# A nanobody against the MyTH4 domain of PLEKHH3

The surface this nanobody covers is a stretch of helices bordered by loops, with nonpolar side chains lying close to charged ones. It belongs to the MyTH4 domain of rat pleckstrin homology domain-containing family H member 3 (PLEKHH3).

Target sequence: HTSSALYAPLLPLPYEVSAPGPGYAPLREEAVRLFLALQALEGARRPGPLMQGVLQTCRDLPALQDELFLQLAKQTSGPAGPPGLPATQDPAALRYWQLLTCMSCTFRPGGAVRGHLLGHLERTEQALPDSELAEYARFIRKALGRTRGRELVPSLAEISALS

Starting nanobody: DVQLVESGGGLVQPGGSLRLSCAASGFIDSIPAMGWFRQAPGKEREFIGAITIDGGGTFYAVSVKGRFTISRDNSKNTLYLQMNSLRPEDTAVYYCAAETVDDAHPRLILYWGQGTLVTVSS

Computed backbone of the complex, before any changes:
Amino acid sequence: HTSSALYAPLLPLPYEVSAPGPGYAPLREEAVRLFLALQALEGARRPGPLMQGVLQTCRDLPALQDELFLQLAKQTSGPAGPPGLPATQDPAALRYWQLLTCMSCTFRPGGAVRGHLLGHLERTEQALPDSELAEYARFIRKALGRTRGRELVPSLAEISALS
Amino acid sequence: DVQLVESGGGLVQPGGSLRLSCAASGFIDSIPAMGWFRQAPGKEREFIGAITIDGGGTFYAVSVKGRFTISRDNSKNTLYLQMNSLRPEDTAVYYCAAETVDDAHPRLILYWGQGTLVTVSS
């Protein structure tokens, strides 16, 4: 986890990616925008619509899917909140895990990103057994094992149900 | 809709300081984050920094960290950019941006101001 700005993508963006759809800025700017939405999620009054917006951007701009998976793996790694607050009680950490769950149910990460995620999930299950975070990790691992993604992003009701 | 109006740009000497303002109006309760971008002549628009509205904090691009400070006045719905130790390479049009959520459509919407020019020159 970092509270520092991730103002640039963690992965090189593909040069050949088509121009973004209507209403989207160039891909590098959209990556910064997704990062800002993740940072805003920590204190958001309405996290559901914000998560849905992030998911929709990743559907519309597939080149950003692996980037967001990696950013969420980073945000769900290590101590997230203030000193003395365990991750299992930190609303910000739970929101990042919820969004990672939604991503894993909606999109398929590339091979290297998938491998990194599986390692991260295993470490979480081992470090925090019998926690809500371990439950998220087990669910995500099963979701990553599927061979297909979804055409539509989760509805607000579906996002709420996965929380 | 959200409207953003920047002000405070101008000519300043190297090493000087300048404070930019961005007044936000419209459906401002839908804004989870606001930020600053800049575009120098002949270059791509560059992220400078942002602030989350509810509790997340502030963050900055490496090129300006330690020199620029973002703050917000909630009572006036105004975003500020304090720029210190200005350099000629900071010369650019500075844009305020607001990221919003749309309850009716599953899409993030980014609103931009019209920009304010900052020139750092002897």

Residues are numbered sequentially along each chain, without an antibody numbering scheme. All structures and outcomes here are computed predictions, and none has been measured.

One target helix presents Arg33, Leu36 and Gln39, another presents Pro49, Leu50 and Gln56, and the loop between them carries Arg45 and Arg46. The nanobody meets this surface with its three binding loops, CDR1 to CDR3, and part of its framework. Each design is made from, and compared with, the reference: the best design so far, initially the starting nanobody.

## CDR1 and CDR3 along the target's helices

For the binder carrying Ile28 to Thr, predicted association with the target is on par with the reference. Neither side chain makes a lasting contact from this CDR1 position, which may be why trading a nonpolar group for a small polar one matters little. The substitution is not kept.

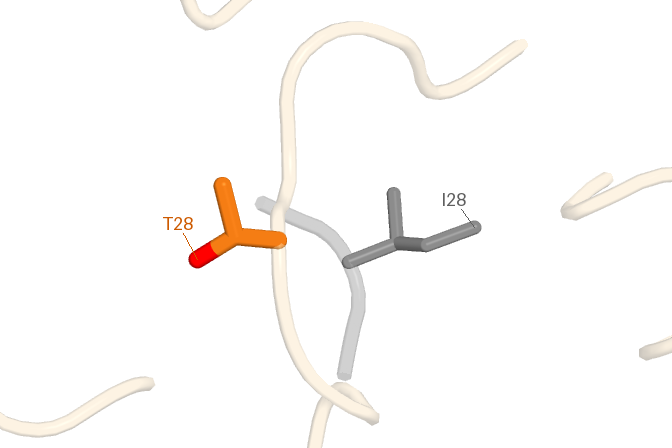
Ile28 to Thr, with the old binder overlaid on the new pose: the old side chain is gray, the new one orange, and target residues, blue in close-ups, are too distant to appear here. In every panel, a dashed line is a polar contact in that particular model; the text goes by what most predictions agree on, which may be fewer bonds.

With Asp103 to Ala, modelled association deteriorates sharply. In the reference, this CDR3 aspartate forms a salt bridge with target Arg46. The alanine variant cannot be placed reliably on the target, so the loss of that charge pair is a likely explanation, though an inferred one.

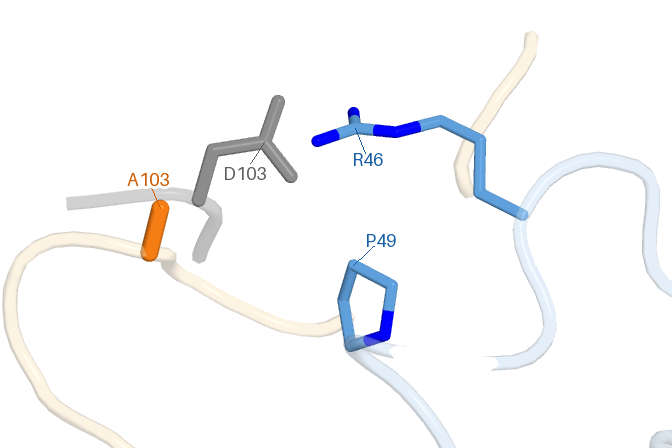
Asp103 to Ala, with target Arg46 and Pro49.

Changing Val101 to Pro hurts predicted binding badly. Valine rests against target Pro49 and Leu50, while the proline design has no dependable binding pose. Proline is also nonpolar, but it restricts the backbone and removes an amide hydrogen, so it may distort CDR3.

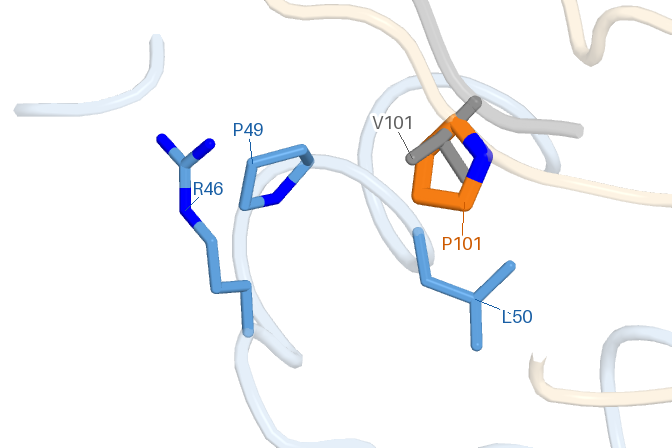
Val101 to Pro, with target Arg46, Pro49 and Leu50.

Introduce Phe59 to Ser together with Ile109 to Glu, and the result is a steep decline in predicted binding. Phe59, in CDR2, lies across target Ala5, Leu36 and Gln39, whereas Ile109 only grazes target Arg33. The new complex is too uncertain to interpret. Losing the aromatic surface is a plausible cost, but the two substitutions cannot be separated.

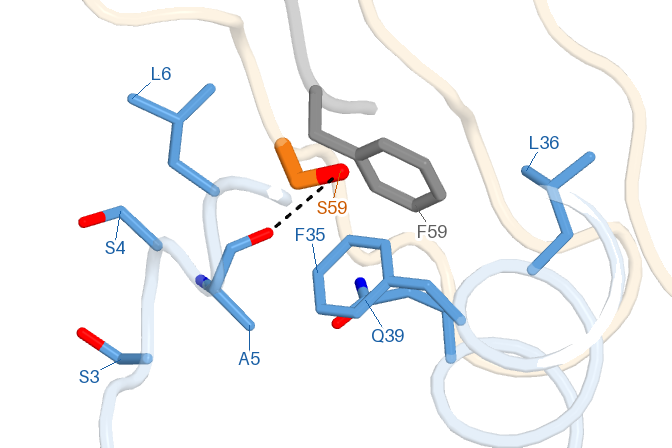
Phe59 to Ser, with target residues including Ala5, Phe35, Leu36 and Gln39.

Then there is the Arg107 to Tyr variant, which is predicted to bind far worse. The arginine hydrogen-bonds to the backbone of target Pro22 and Gly23 and leans on Gly23 and Tyr24. A rigid tyrosine probably cannot copy that flexible reach and set of hydrogen-bond donors, although the variant gives no trustworthy pose in which to check. The starting nanobody remains the reference.

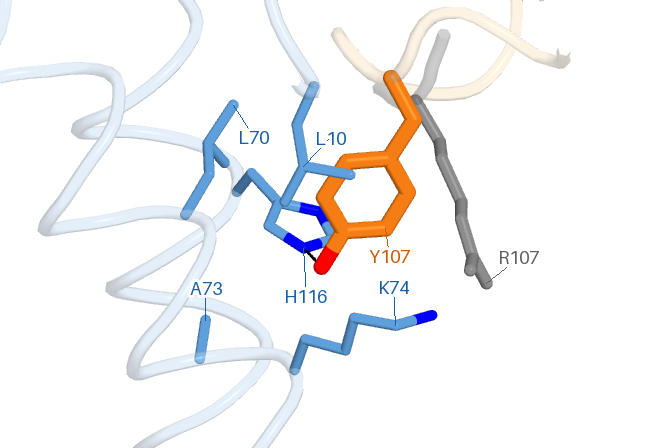
Arg107 to Tyr, with the old binder overlaid on the new pose and target Leu10, Leu70, Ala73, Lys74 and His116 drawn.

## Around target Leu36 and Ala37

With Gly55 to Ser and Glu99 to Leu in place, the binder is expected to bind far better. Glu99 lies against target Arg33 without forming a salt bridge. Leucine keeps that contact and also reaches target Leu36 and Ala37, plausibly replacing a poorly satisfied charge with a side chain suited to a nonpolar patch. Ser55 just brushes target Gly43, where glycine has no stable contact. The gain belongs to the pair, and both enter the new reference.

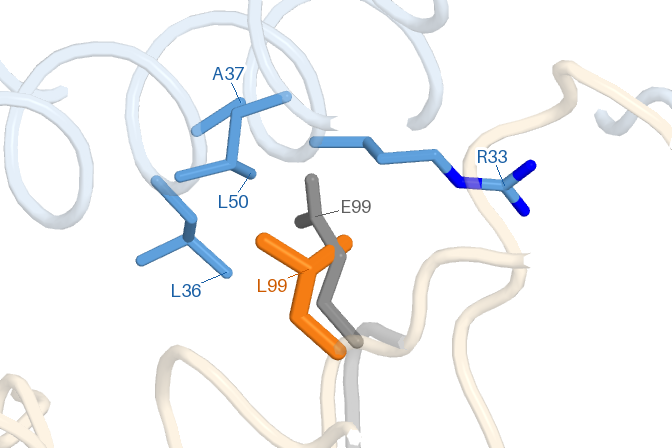
Glu99 to Leu, with target Arg33, Leu36, Ala37 and Leu50.

For the binder carrying Val101 to Ile, computed association is level with the reference. Isoleucine touches the same target residues, Pro49 and Leu50, so its extra carbon appears to fit without adding much. Valine stays. Unlike proline, either branched side chain seems acceptable here.

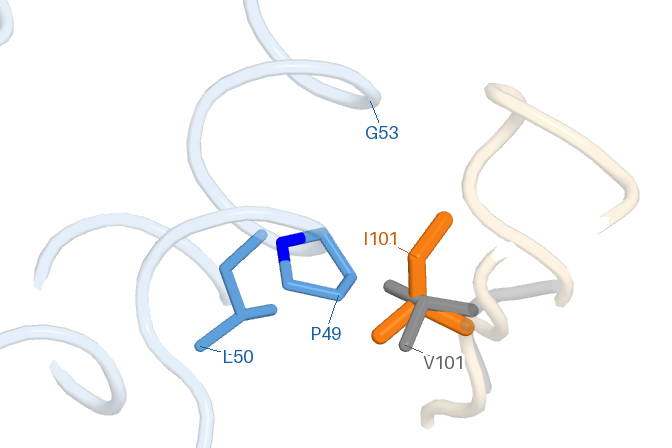
Val101 to Ile, with target Pro49, Leu50 and Gly53.

With Phe59 to Leu and Leu108 to Gln, predicted association becomes much worse. Leu59 still meets target Phe35 and Gln39, but trades Leu36 for Ser3. In the reference, Leu108 nestles among target Arg33, Ala37, Gly53 and Val54. Glutamine adds hydrogen bonds to target Arg33 and the Leu50 backbone, yet loses Ala37 and Val54. The new bonds apparently do not repay the lost nonpolar packing, though either substitution could be responsible. Neither is kept.

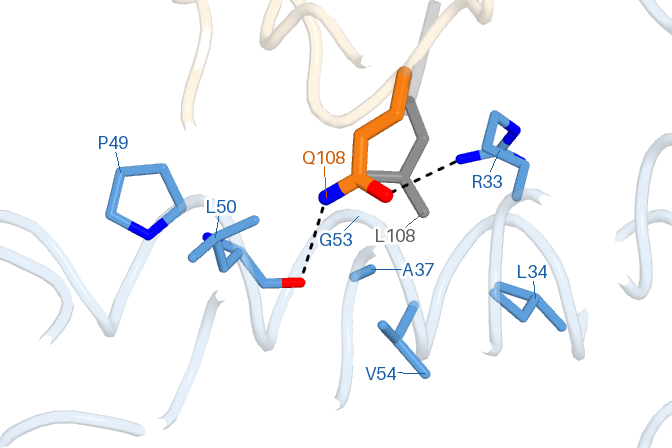
Leu108 to Gln, with target residues including Arg33, Ala37, Leu50, Gly53 and Val54.

The combination of Thr52 to Ile and Pro106 to Gly is neutral for predicted binding. Ile52 covers target Gln39 and Ala40 just as threonine does. Gly106 only skims target Gln52, Gly53 and Gln56, where proline sits against both glutamines. Both positions may be tolerant, or a gain may offset a loss. The reference is unchanged.

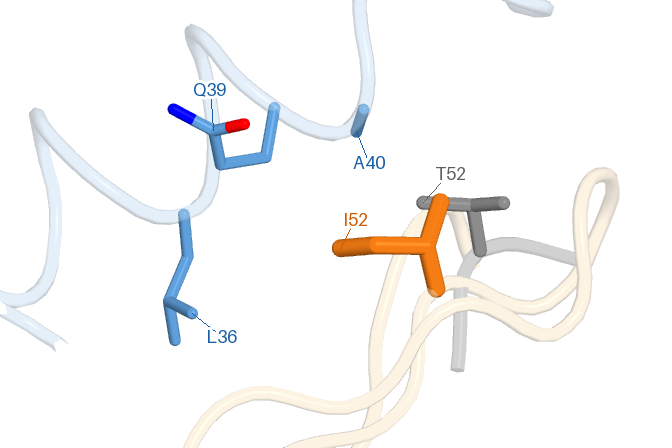
Thr52 to Ile, with target Leu36, Gln39 and Ala40.

## CDR2, CDR3 and the target's loops

Introduce Gly57 to Asn and there is a slight improvement in predicted binding. Glycine has no lasting contact here, while the asparagine amide hydrogen-bonds to target Glu42 and the backbone of target Ser3. Linking CDR2 to both a helix and the start of the target chain may explain the modest gain. This design becomes the reference.

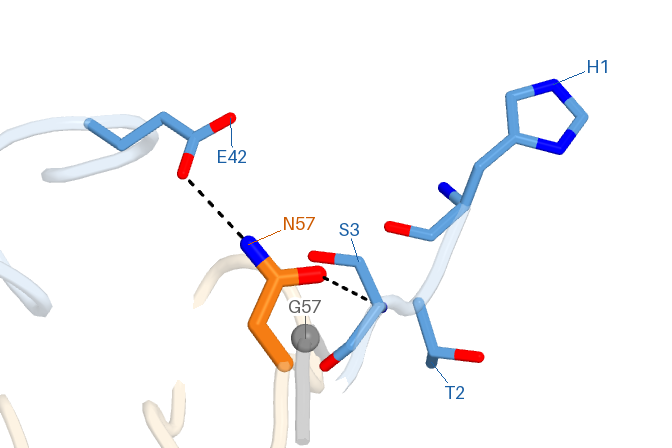
Gly57 to Asn, with target His1, Thr2, Ser3 and Glu42.

As for the Arg107 to Ile variant, it is predicted to bind worse, and arginine stays. In the current reference Arg107 only brushes target Gly53, and isoleucine makes no persistent contact, so the local contacts do not explain the decline well. Taken with the tyrosine design, it suggests that arginine's charge or reach is useful.

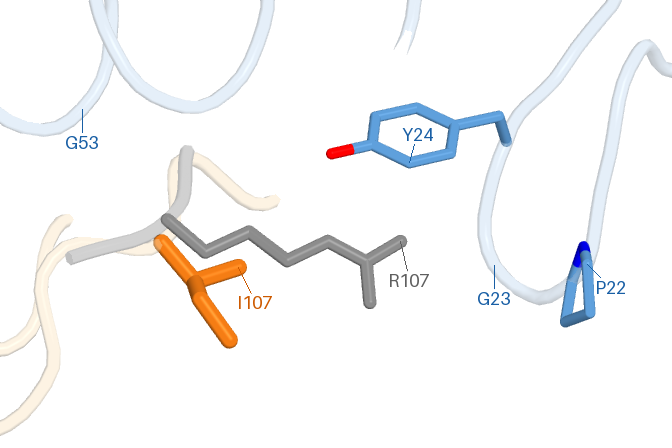
Arg107 to Ile, with target Pro22, Gly23, Tyr24 and Gly53.

With Ser55 to Gly in place, the binder is expected to bind slightly worse, so serine is retained. Its glancing contacts with target His1, Thr2 and Gly43 disappear, as does the hydrogen bond from binder Asn57 to target Glu42. This reversal undoes half of the earlier double substitution. Its small cost suggests that Leu99 supplies most of that gain, although the background now includes Asn57.

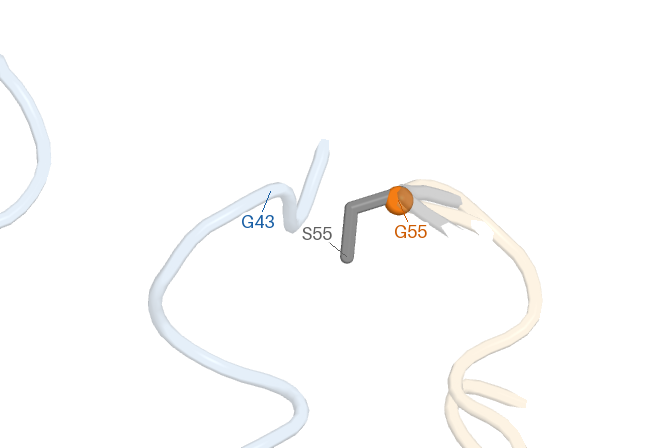
Ser55 to Gly, with target Gly43.

For the binder carrying Asp54 to Gln and Leu99 to Met, modelled association matches the reference. Methionine covers the same target residues as leucine, Arg33, Leu36 and Ala37, consistent with a patch that accepts either nonpolar chain. Gln54 stays against target Arg45 but gives up aspartate's salt bridge and its hydrogen bond to that residue's backbone. Those bonds may be dispensable, unless methionine compensates. Neither substitution is carried forward.

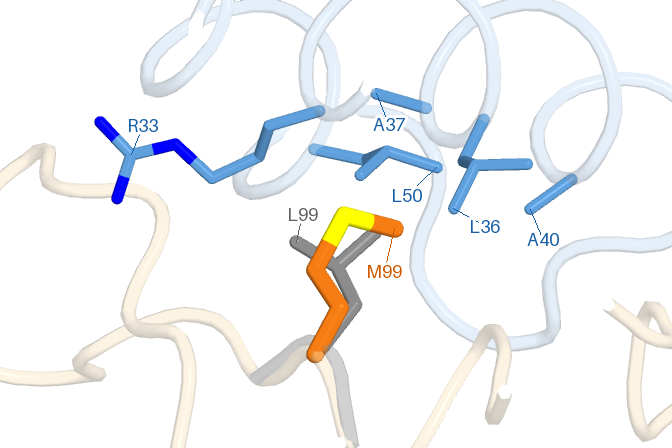
Leu99 to Met, with target Arg33, Leu36, Ala37, Ala40 and Leu50.

With Thr100 to Val and Asp103 to Glu, predicted association holds steady, and the reference stands. Position 100 has no regular target contact in either form. Glu103 preserves the salt bridge to target Arg46 and also touches Pro49. Set beside the alanine design, this suggests that negative charge matters more here than side-chain length.

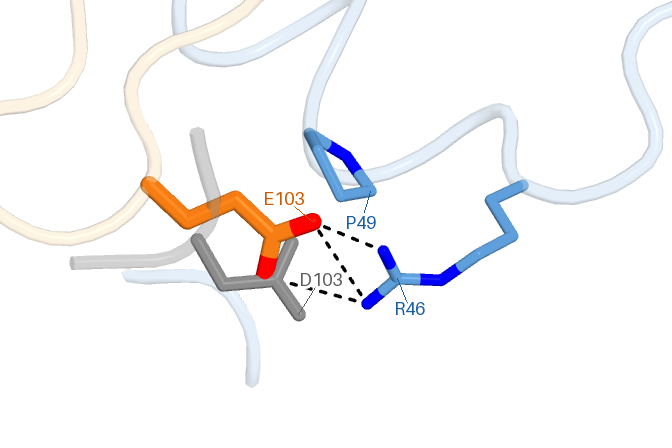
Asp103 to Glu, with target Arg46 and Pro49.

Changing Leu110 to Lys hurts predicted binding severely. Leucine makes only light contact with target Arg33. Lysine gains a salt bridge to target Glu30 and a hydrogen bond to the Gly23 backbone, but it also brings a positive charge close to Arg33, and the binder shifts on the target. Repulsion and the altered pose may outweigh the new bonds. Leucine stays.

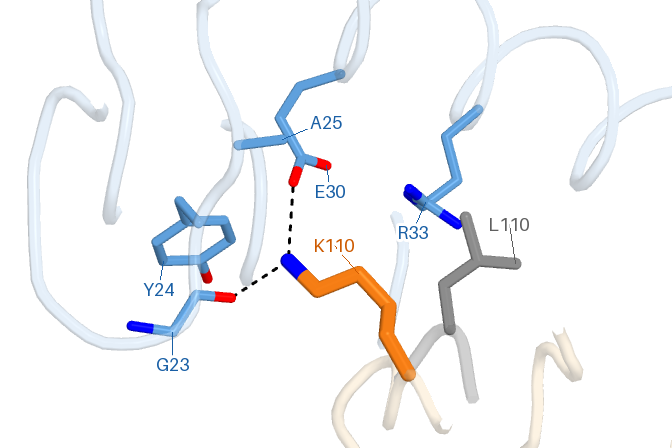
Leu110 to Lys, with target Gly23, Tyr24, Ala25, Glu30 and Arg33.

## Along the target helix from Pro49 to Asp60

Introduce Pro32 to Tyr and predicted binding improves. This CDR1 proline touches target Leu50. Tyrosine keeps that contact, extends to target Ala44 and hydrogen-bonds to the Arg46 backbone, so a ring with a polar tip seems to suit the junction of loop and helix.

CDR3 adjusts too: binder His105 gains a hydrogen bond to target Gln56, while binder Asp103 loses its salt bridge to target Arg46. That bridge is apparently not needed in every setting. The tyrosine design becomes the reference.

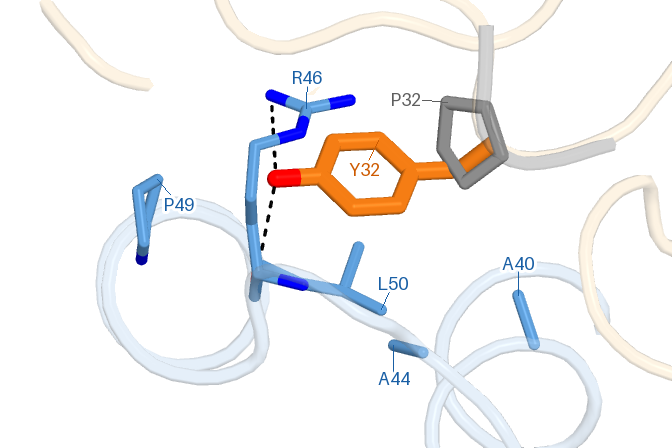
Pro32 to Tyr, with target Ala40, Ala44, Arg46, Pro49 and Leu50.

Turning to the His105 to Arg variant, it is predicted to bind slightly worse. Histidine lies against target Gln56 and Asp60 and hydrogen-bonds to both. Arginine could in principle pair with the aspartate, yet it settles into no stable contact, suggesting that the compact ring fits this spacing better. Histidine is retained.

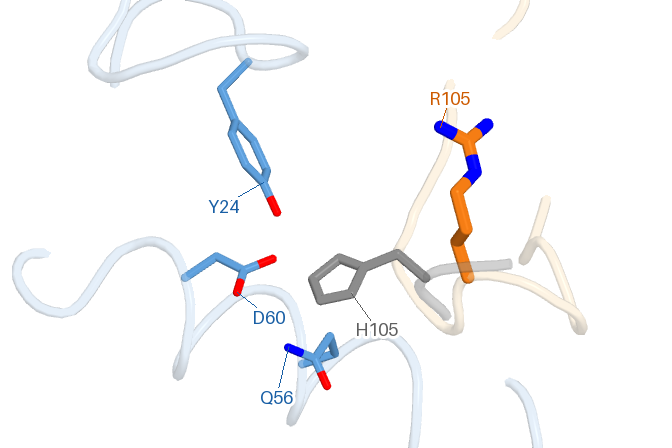
His105 to Arg, with target Tyr24, Gln56 and Asp60.

With Pro106 to Ser in place, the binder is expected to bind slightly worse. Serine keeps proline's contact with target Gln52 and adds a hydrogen bond to it, but neighboring binder His105 loses its hydrogen bond to target Gln56. Proline may help position the loop, though any such effect looks modest, since glycine is tolerated here alongside Ile52. Proline stays.

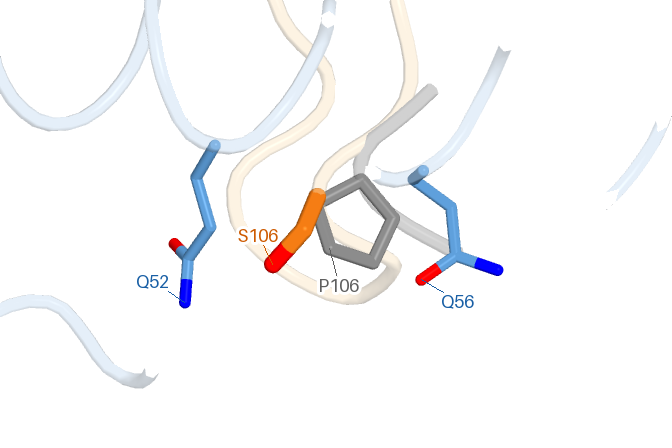
Pro106 to Ser, with target Gln52 and Gln56.

## The whole interface

The best design in the series carries Pro32 to Tyr, Gly55 to Ser, Gly57 to Asn and Glu99 to Leu. It is predicted to bind far better than the starting nanobody, and its interface is modelled with confidence.

Its sequence: DVQLVESGGGLVQPGGSLRLSCAASGFIDSIYAMGWFRQAPGKEREFIGAITIDSGNTFYAVSVKGRFTISRDNSKNTLYLQMNSLRPEDTAVYYCAALTVDDAHPRLILYWGQGTLVTVSS

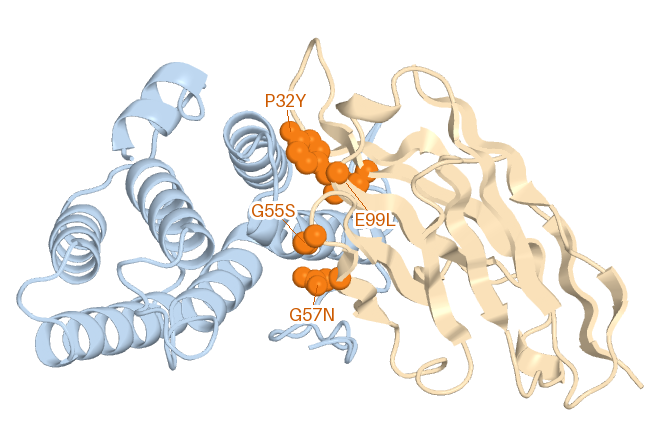
The final complex, with the target pale blue, the binder pale orange and the side chains that differ from the start as orange spheres.

The predictions favor a nonpolar center. That means leucine or methionine at binder position 99, against target Arg33, Leu36 and Ala37, and valine or isoleucine at 101. Binder Phe47, Phe59 and Leu108 extend this packing, although Phe47 is untested and the other two are varied only in double substitutions.

Around that center, they favor side chains that can reach specific polar partners: binder Tyr32 for the backbone of target Arg46 and, with smaller effects, Asn57 for target Glu42 and His105 for target Gln56 and Asp60. They also support arginine at binder position 107, an acidic residue at 103 (tested only before Tyr32 is present), and, more weakly, serine at 55 and proline at 106.

The predictions argue against proline at 101, alanine at 103, tyrosine or isoleucine at 107, and lysine at 110 beside target Arg33. They also disfavor shrinking Phe59 while making position 108 or 109 polar. On this surface, an added hydrogen bond seems most useful when the surrounding packing survives and no like charges are pushed together.